Client: What chemical problem does this site pose for a binder? The target is an archaeal protein, the large ribosomal subunit protein uL30-like ferredoxin-like fold domain-containing protein.

Target sequence: MICIIRIKGQVGINKDVKETLFRLRLRRKYSCITLETTKENMGMLKKVRSFVSYGEISKETYEELLKKRGKKVQGKLKPFFRLHPPRGGAETKVHYPKGILGENKEMDKLVGRML

Starting minibinder, 69 residues: GPSVEEMMKGLPKDAQEYAEELIRMEVAEEYGVDEDDPAAIQRLIRENTGPVVRMADDVLAEMRRLGLI

Consultant: The site is mostly loops, crowded with arginine and lysine, with a few nonpolar side chains among them. A binder has to accommodate both positive charge and greasy surface at close quarters. Nothing here is measured in a lab: structures and outcomes alike are computed.

Client: The first design changes binder Met8 to Leu, Glu26 to Asp and Leu66 to Asp. Met8 has no steady target contact, Glu26 touches target Phe22 and pairs with Arg27, and Leu66 rests on target Pro79. Gain, loss or no change?

Consultant: A predicted gain, so this becomes the parent, the design that further mutations build on and are compared with. Leu8 stays out of contact, Asp26 keeps only the Arg27 salt bridge, and Asp66 trades Pro79 for a bridge to target Arg25. That added charge pair may help, but no single mutation can take the credit.

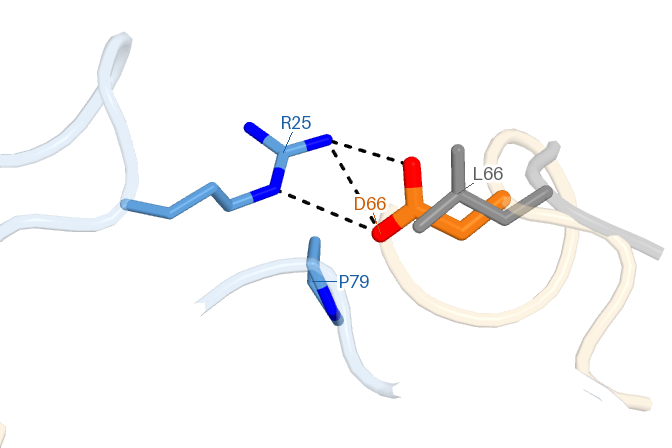
Binder Leu66 to Asp, with the old side chain gray, the new one orange, and target Arg25 and Pro79 blue. These views use one predicted model apiece and draw its polar contacts as dashes; only those that persist from model to model count as bonds in the text.

Client: Binder Leu44, in helix 3, makes no lasting contact with the target. Does Leu44 to Lys leave binding unchanged?

Consultant: No, predicted binding goes up, and Lys44 is carried into the new parent. The lysine has no steady target partner either, so the contacts do not explain the gain.

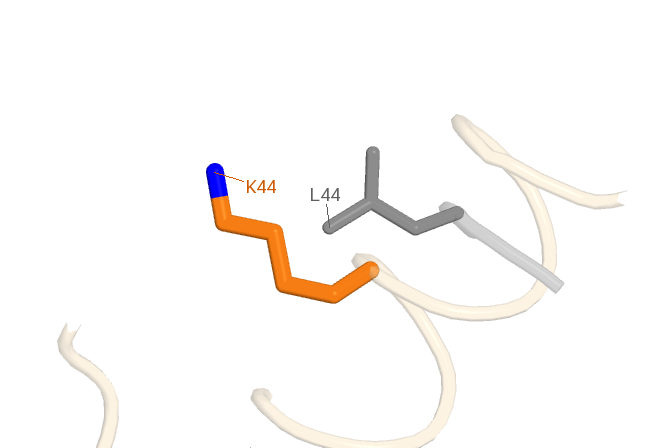
Binder Leu44 to Lys, with no target residue near enough to draw.

Client: Binder Tyr18, in helix 2, lies against target Val73, Lys78 and Phe80. If we change Tyr18 to Leu, do we lose affinity?

Consultant: Yes, predicted affinity falls, and the parent stands. Leucine keeps Val73 and Lys78 but misses Phe80. The binder shifts, and its Glu21 loses a salt bridge to target Lys78. A long, flat ring probably spans this patch better than a shorter, branched side chain.

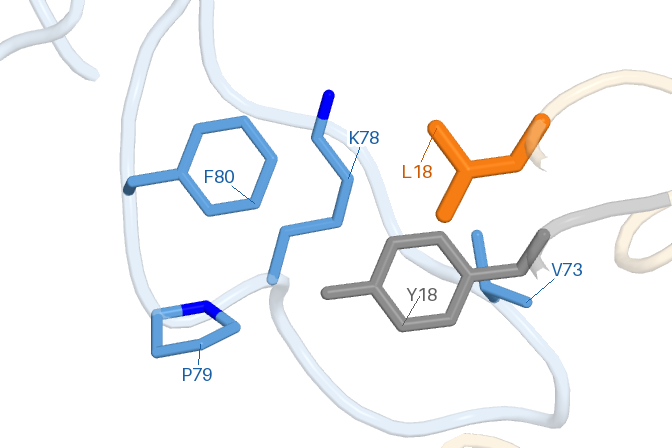
Binder Tyr18 to Leu, with target Val73, Lys78, Pro79 and Phe80.

Client: Suppose we combine Tyr18 to His, on that same patch, with Ala39 to Asp and Arg54 to Lys, both off the interface. Does the binder hold the target more firmly?

Consultant: No, less firmly in the prediction, so none is kept. Histidine touches all the tyrosine's partners, while Asp39 and Lys54 remain out of contact. Its smaller, more polar ring may cover the patch less well, though its effect cannot be separated from the other two.

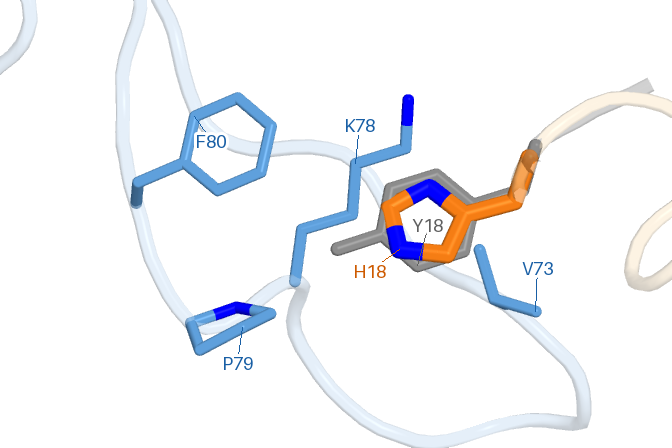
Binder Tyr18 to His, with target Val73, Lys78, Pro79 and Phe80.

Client: Binder Met25, also in helix 2, nestles among target Arg27, Arg28, Phe80 and Arg82. Is the design a worse binder than the parent after Met25 to Glu?

Consultant: Yes, it is predicted to bind worse, and methionine stays. Glutamate forms salt bridges with Arg28 and Arg82 but leaves Arg27 and Phe80, and binder Glu35 loses its own bridge to Arg82. The new charge pairs apparently do not repay the lost nonpolar packing.

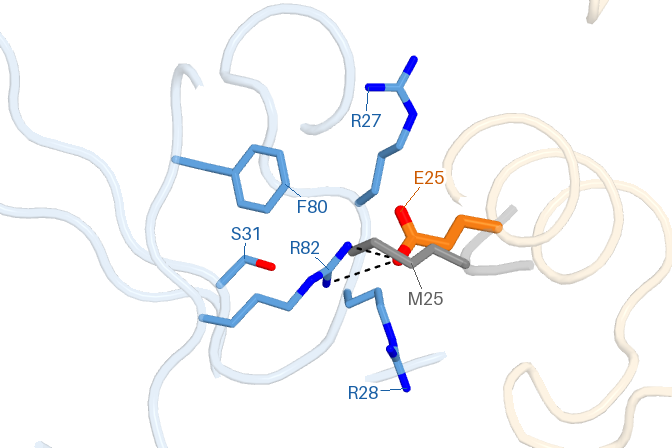
Binder Met25 to Glu, with target Arg27, Arg28, Phe80 and Arg82.

Client: About a helical turn away, binder Leu22 leans on target Arg27 and Phe80. Gain, loss or no change from Leu22 to Val?

Consultant: Essentially no predicted change, and the parent keeps leucine. Valine reaches both partners, which suggests that a somewhat smaller nonpolar side chain can do the same job.

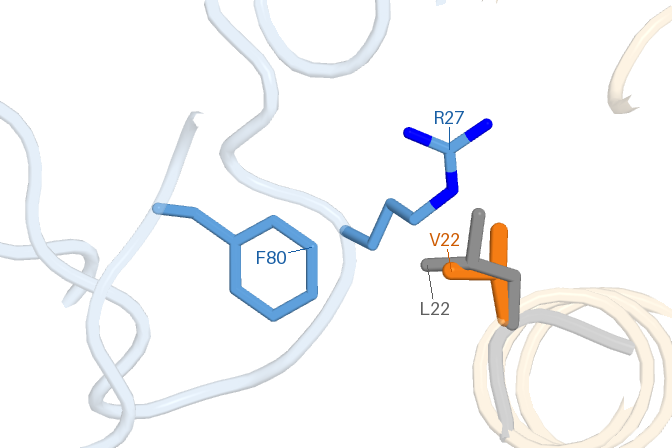
Binder Leu22 to Val, beside target Arg27 and Phe80.

Client: In the current parent, Asp26 in binder helix 2 touches target Phe22 as well as pairing with Arg27. Does Asp26 to Pro leave binding unchanged?

Consultant: No, computed binding drops sharply, so aspartate remains. Proline only grazes Arg27, and binder Glu30 and Glu35 lose their bridges to target Lys18 and Arg82, respectively. Proline removes the charge and lacks the backbone amide hydrogen that a helix uses, and either could contribute.

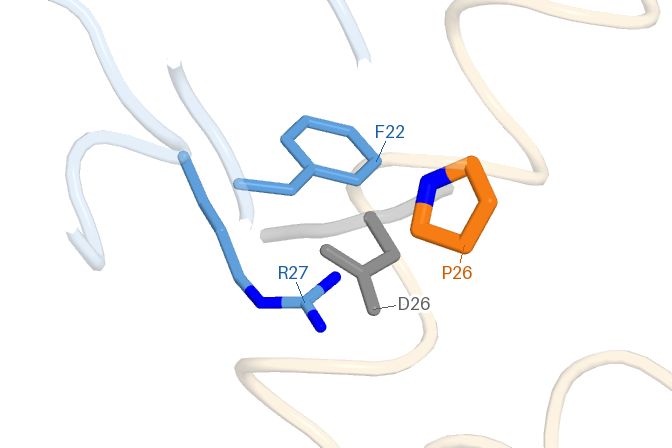
Binder Asp26 to Pro, beside target Phe22 and Arg27.

Client: Leu68, in the binder's tail, sits against target Val73 and Lys76. If we change Leu68 to Asp, do we lose affinity?

Consultant: Yes, predicted affinity falls steeply, and the mutation is dropped. The binder can no longer be placed reliably, so there are no new contacts to describe. Leucine may anchor the tail against the valine and the lysine's hydrocarbon stem, a job for which a short, charged side chain is poorly suited.

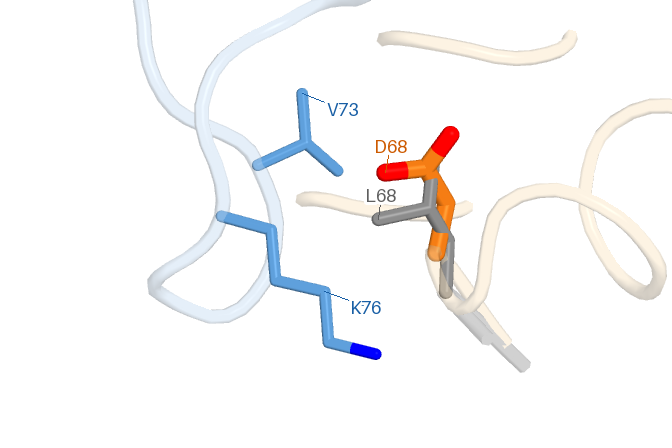
Binder Leu68 to Asp, laid onto the parent's pose beside target Val73 and Lys76.

Client: Binder Glu29, in helix 2, forms salt bridges with target Arg6 and Arg28. With Glu29 to Trp, does the binder hold on more firmly?

Consultant: No, the modelled hold is less firm, and glutamate stays. Tryptophan spreads over target Arg6, Gln10, Ile13, Lys18, Leu21, Phe22 and Arg27, but both bridges are gone, and binder Met25 comes off target Phe80. Broader contact seems a poor exchange for charge pairing and undisturbed neighbors.

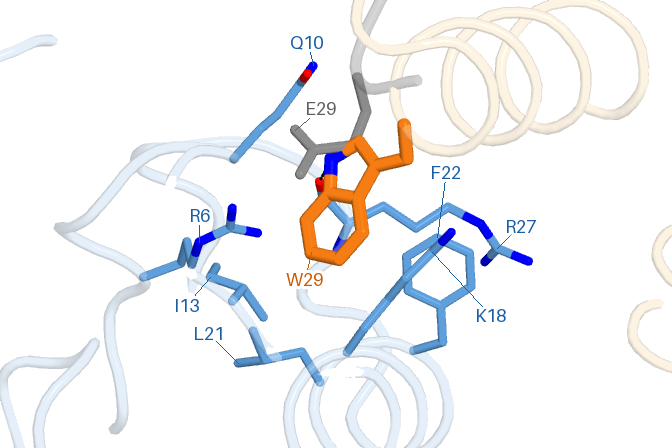
Binder Glu29 to Trp, with target Arg6, Gln10, Ile13, Lys18, Leu21, Phe22 and Arg27.

Client: In helix 4, binder Glu62 lies along target Arg25 and pairs with both it and Arg27. Is the design a worse binder than the parent after Glu62 to Arg?

Consultant: Yes, it is predicted to bind far worse, so the parent is unchanged. Both bridges vanish, and the new arginine sits close to target Arg27. Replacing attraction with repulsion is the likely cost.

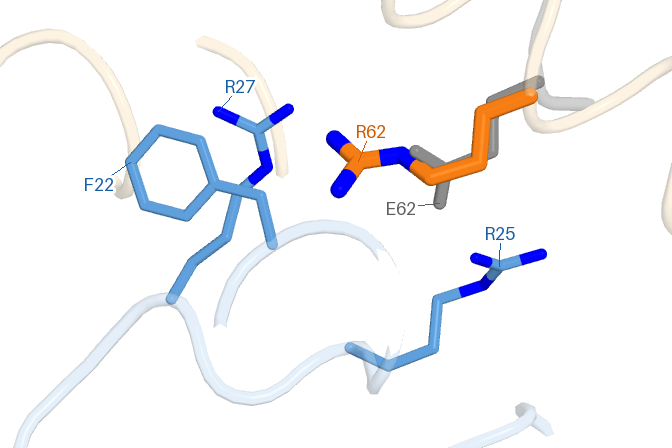
Binder Glu62 to Arg, with target Phe22, Arg25 and Arg27.

Client: Back at the binder's tail, where leucine meets target Val73 and Lys76, is Leu68 to Gln a gain, a loss or no change?

Consultant: A large predicted loss, and leucine is retained. Again no trustworthy bound arrangement emerges. Glutamine is neutral, so aspartate's charge is unlikely to be the whole explanation. Both mutations remove a hydrophobic side chain.

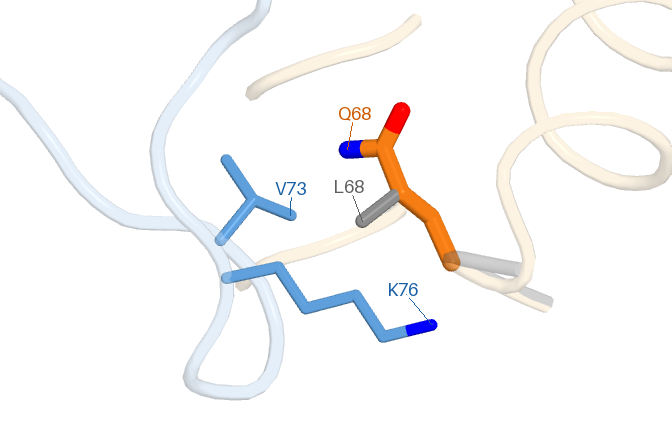
Binder Leu68 to Gln, overlaid on the parent's pose with target Val73 and Lys76.

Client: Binder Asp14, early in helix 2, touches target Val73 and Gln74, hydrogen bonding to both the backbone and the side chain of Gln74. Does Asp14 to Glu leave binding unchanged?

Consultant: No, predicted binding goes up, and this design becomes the parent. Glutamate keeps the packing and the backbone hydrogen bond but gives up the side-chain one, while binder Glu29 gains contact with target Gln10. The extra methylene may let it sit more comfortably against the loop, though the contacts give no clear reason.

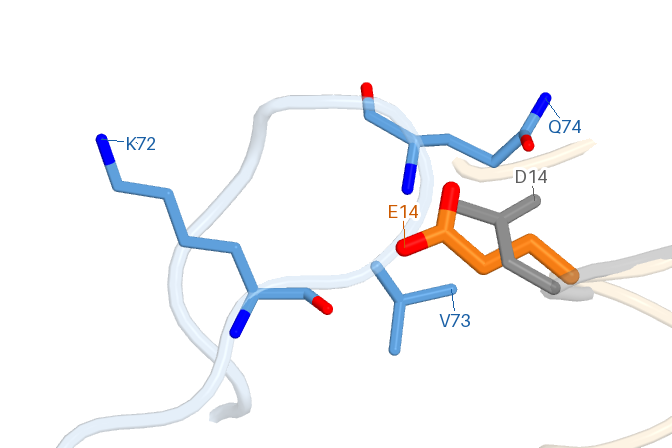
Binder Asp14 to Glu, with target Lys72, Val73 and Gln74.

Client: In this parent, binder Met25 still contacts target Arg27, Arg28, Phe80 and Arg82. If we change Met25 to Ala, do we lose affinity?

Consultant: Yes, computed affinity falls a long way, so methionine is kept. Alanine touches Arg27 and Arg28 but reaches neither Phe80 nor Arg82. Binder Glu21 picks up a bridge to Arg82, which apparently cannot replace a long side chain filling that space.

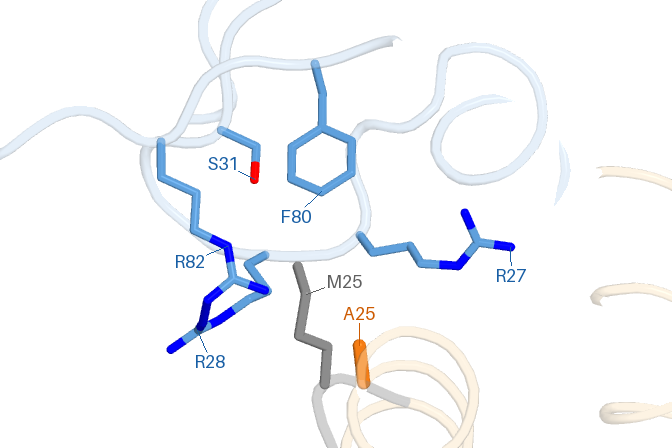
Binder Met25 to Ala, with target Arg27, Arg28, Phe80 and Arg82.

Client: Now take Met25 to Ala together with Glu14 to Asp and Tyr18 to Phe. Binder Glu14 meets target Val73 and Gln74, and Tyr18 covers target Val73, Lys78 and Phe80. Does this design hold on more firmly than the parent?

Consultant: No, far less firmly by prediction, and none of it is carried forward. Asp14 regains its side-chain hydrogen bond, Phe18 keeps the tyrosine's partners, and Ala25 only brushes target Arg28. The alanine alone causes a large predicted loss and could account for this one, leaving phenylalanine's own effect unknown.

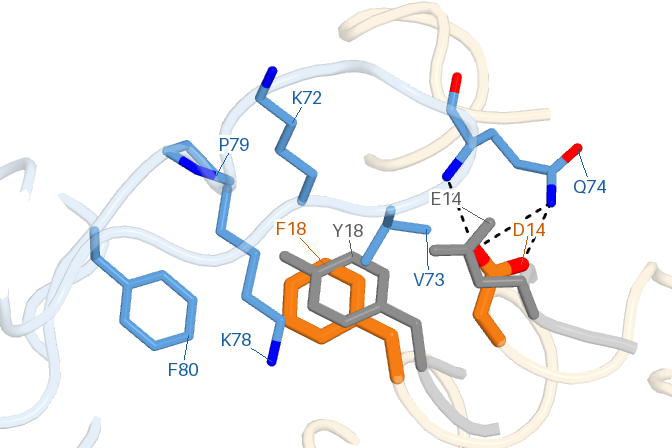
Binder Tyr18 to Phe and Glu14 to Asp, with target Val73, Gln74, Lys78 and Phe80.

Client: What about Met25 to Asp, amid the same target arginines and Phe80? Is that a worse binder than the parent?

Consultant: Yes, it is expected to bind worse, and the parent stands. Aspartate touches target Arg27 and Arg28 and bridges to Arg28 and Arg82, but misses Phe80. Binder Glu29, Glu30 and Glu35 each lose a salt bridge. As with glutamate, an acid here seems to sacrifice packing while competing with its neighbors for arginines.

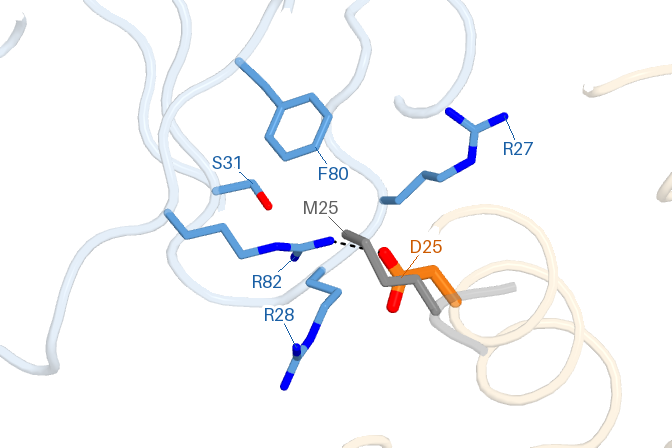
Binder Met25 to Asp, with target Arg27, Arg28, Phe80 and Arg82.

Client: Binder Leu68 still rests on target Val73 and Lys76. Gain, loss or no change from Leu68 to Lys?

Consultant: A large predicted loss, so leucine stays. The binder's position is again too uncertain to read contacts from. Acidic, neutral polar and basic replacements all fare badly, which points to a need for hydrophobic packing.

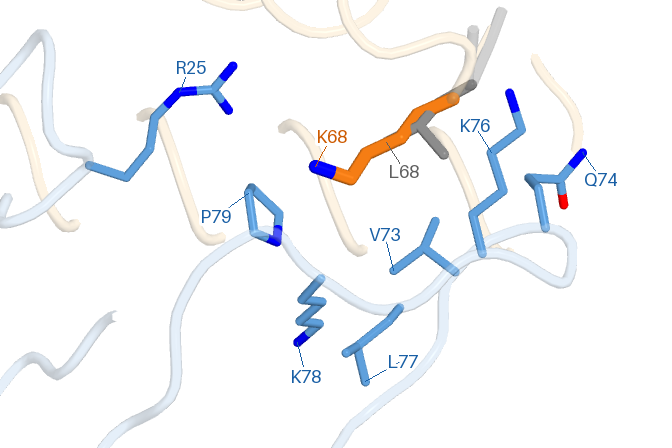
Binder Leu68 to Lys, laid onto the parent's pose near target Arg25, Val73, Lys76 and Pro79.

Client: Which design ranks best overall?

Consultant: The one carrying Met8 to Leu, Asp14 to Glu, Glu26 to Asp, Leu44 to Lys and Leu66 to Asp. It is predicted to bind far better than the start, with a confidently modelled interface.

Its sequence: GPSVEEMLKGLPKEAQEYAEELIRMDVAEEYGVDEDDPAAIQRKIRENTGPVVRMADDVLAEMRRDGLI

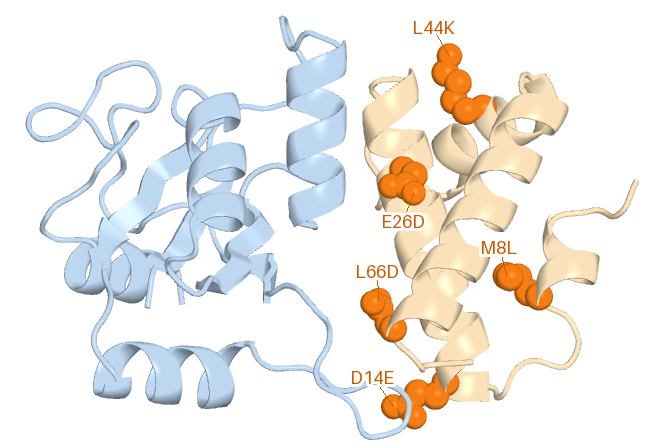
The whole final complex, with the target pale blue, the binder pale orange, and side chains that differ from the start as orange spheres.

Client: So what does this target want from a binder?

Consultant: The predictions favor nonpolar anchors surrounded by acids. On the binder, that means a long hydrophobic Met25 reaching target Phe80, an aromatic Tyr18 across target Val73, Lys78 and Phe80, and Leu68 against target Val73 and Lys76. Position 22 accepts leucine or valine.

Binder acids at 26, 29 and 62 pair with target arginines, as does Asp66, whose separate contribution is unknown. Glutamate is favored over aspartate at 14, and lysine over leucine at 44, away from the interface.

The predictions argue against polar or charged residues at 68, alanine or acids at 25, leucine at 18, proline at 26, tryptophan at 29 and a positive charge at 62. Even on so basic a surface, they favor keeping the anchors at 25 and 68 over adding more negative charge.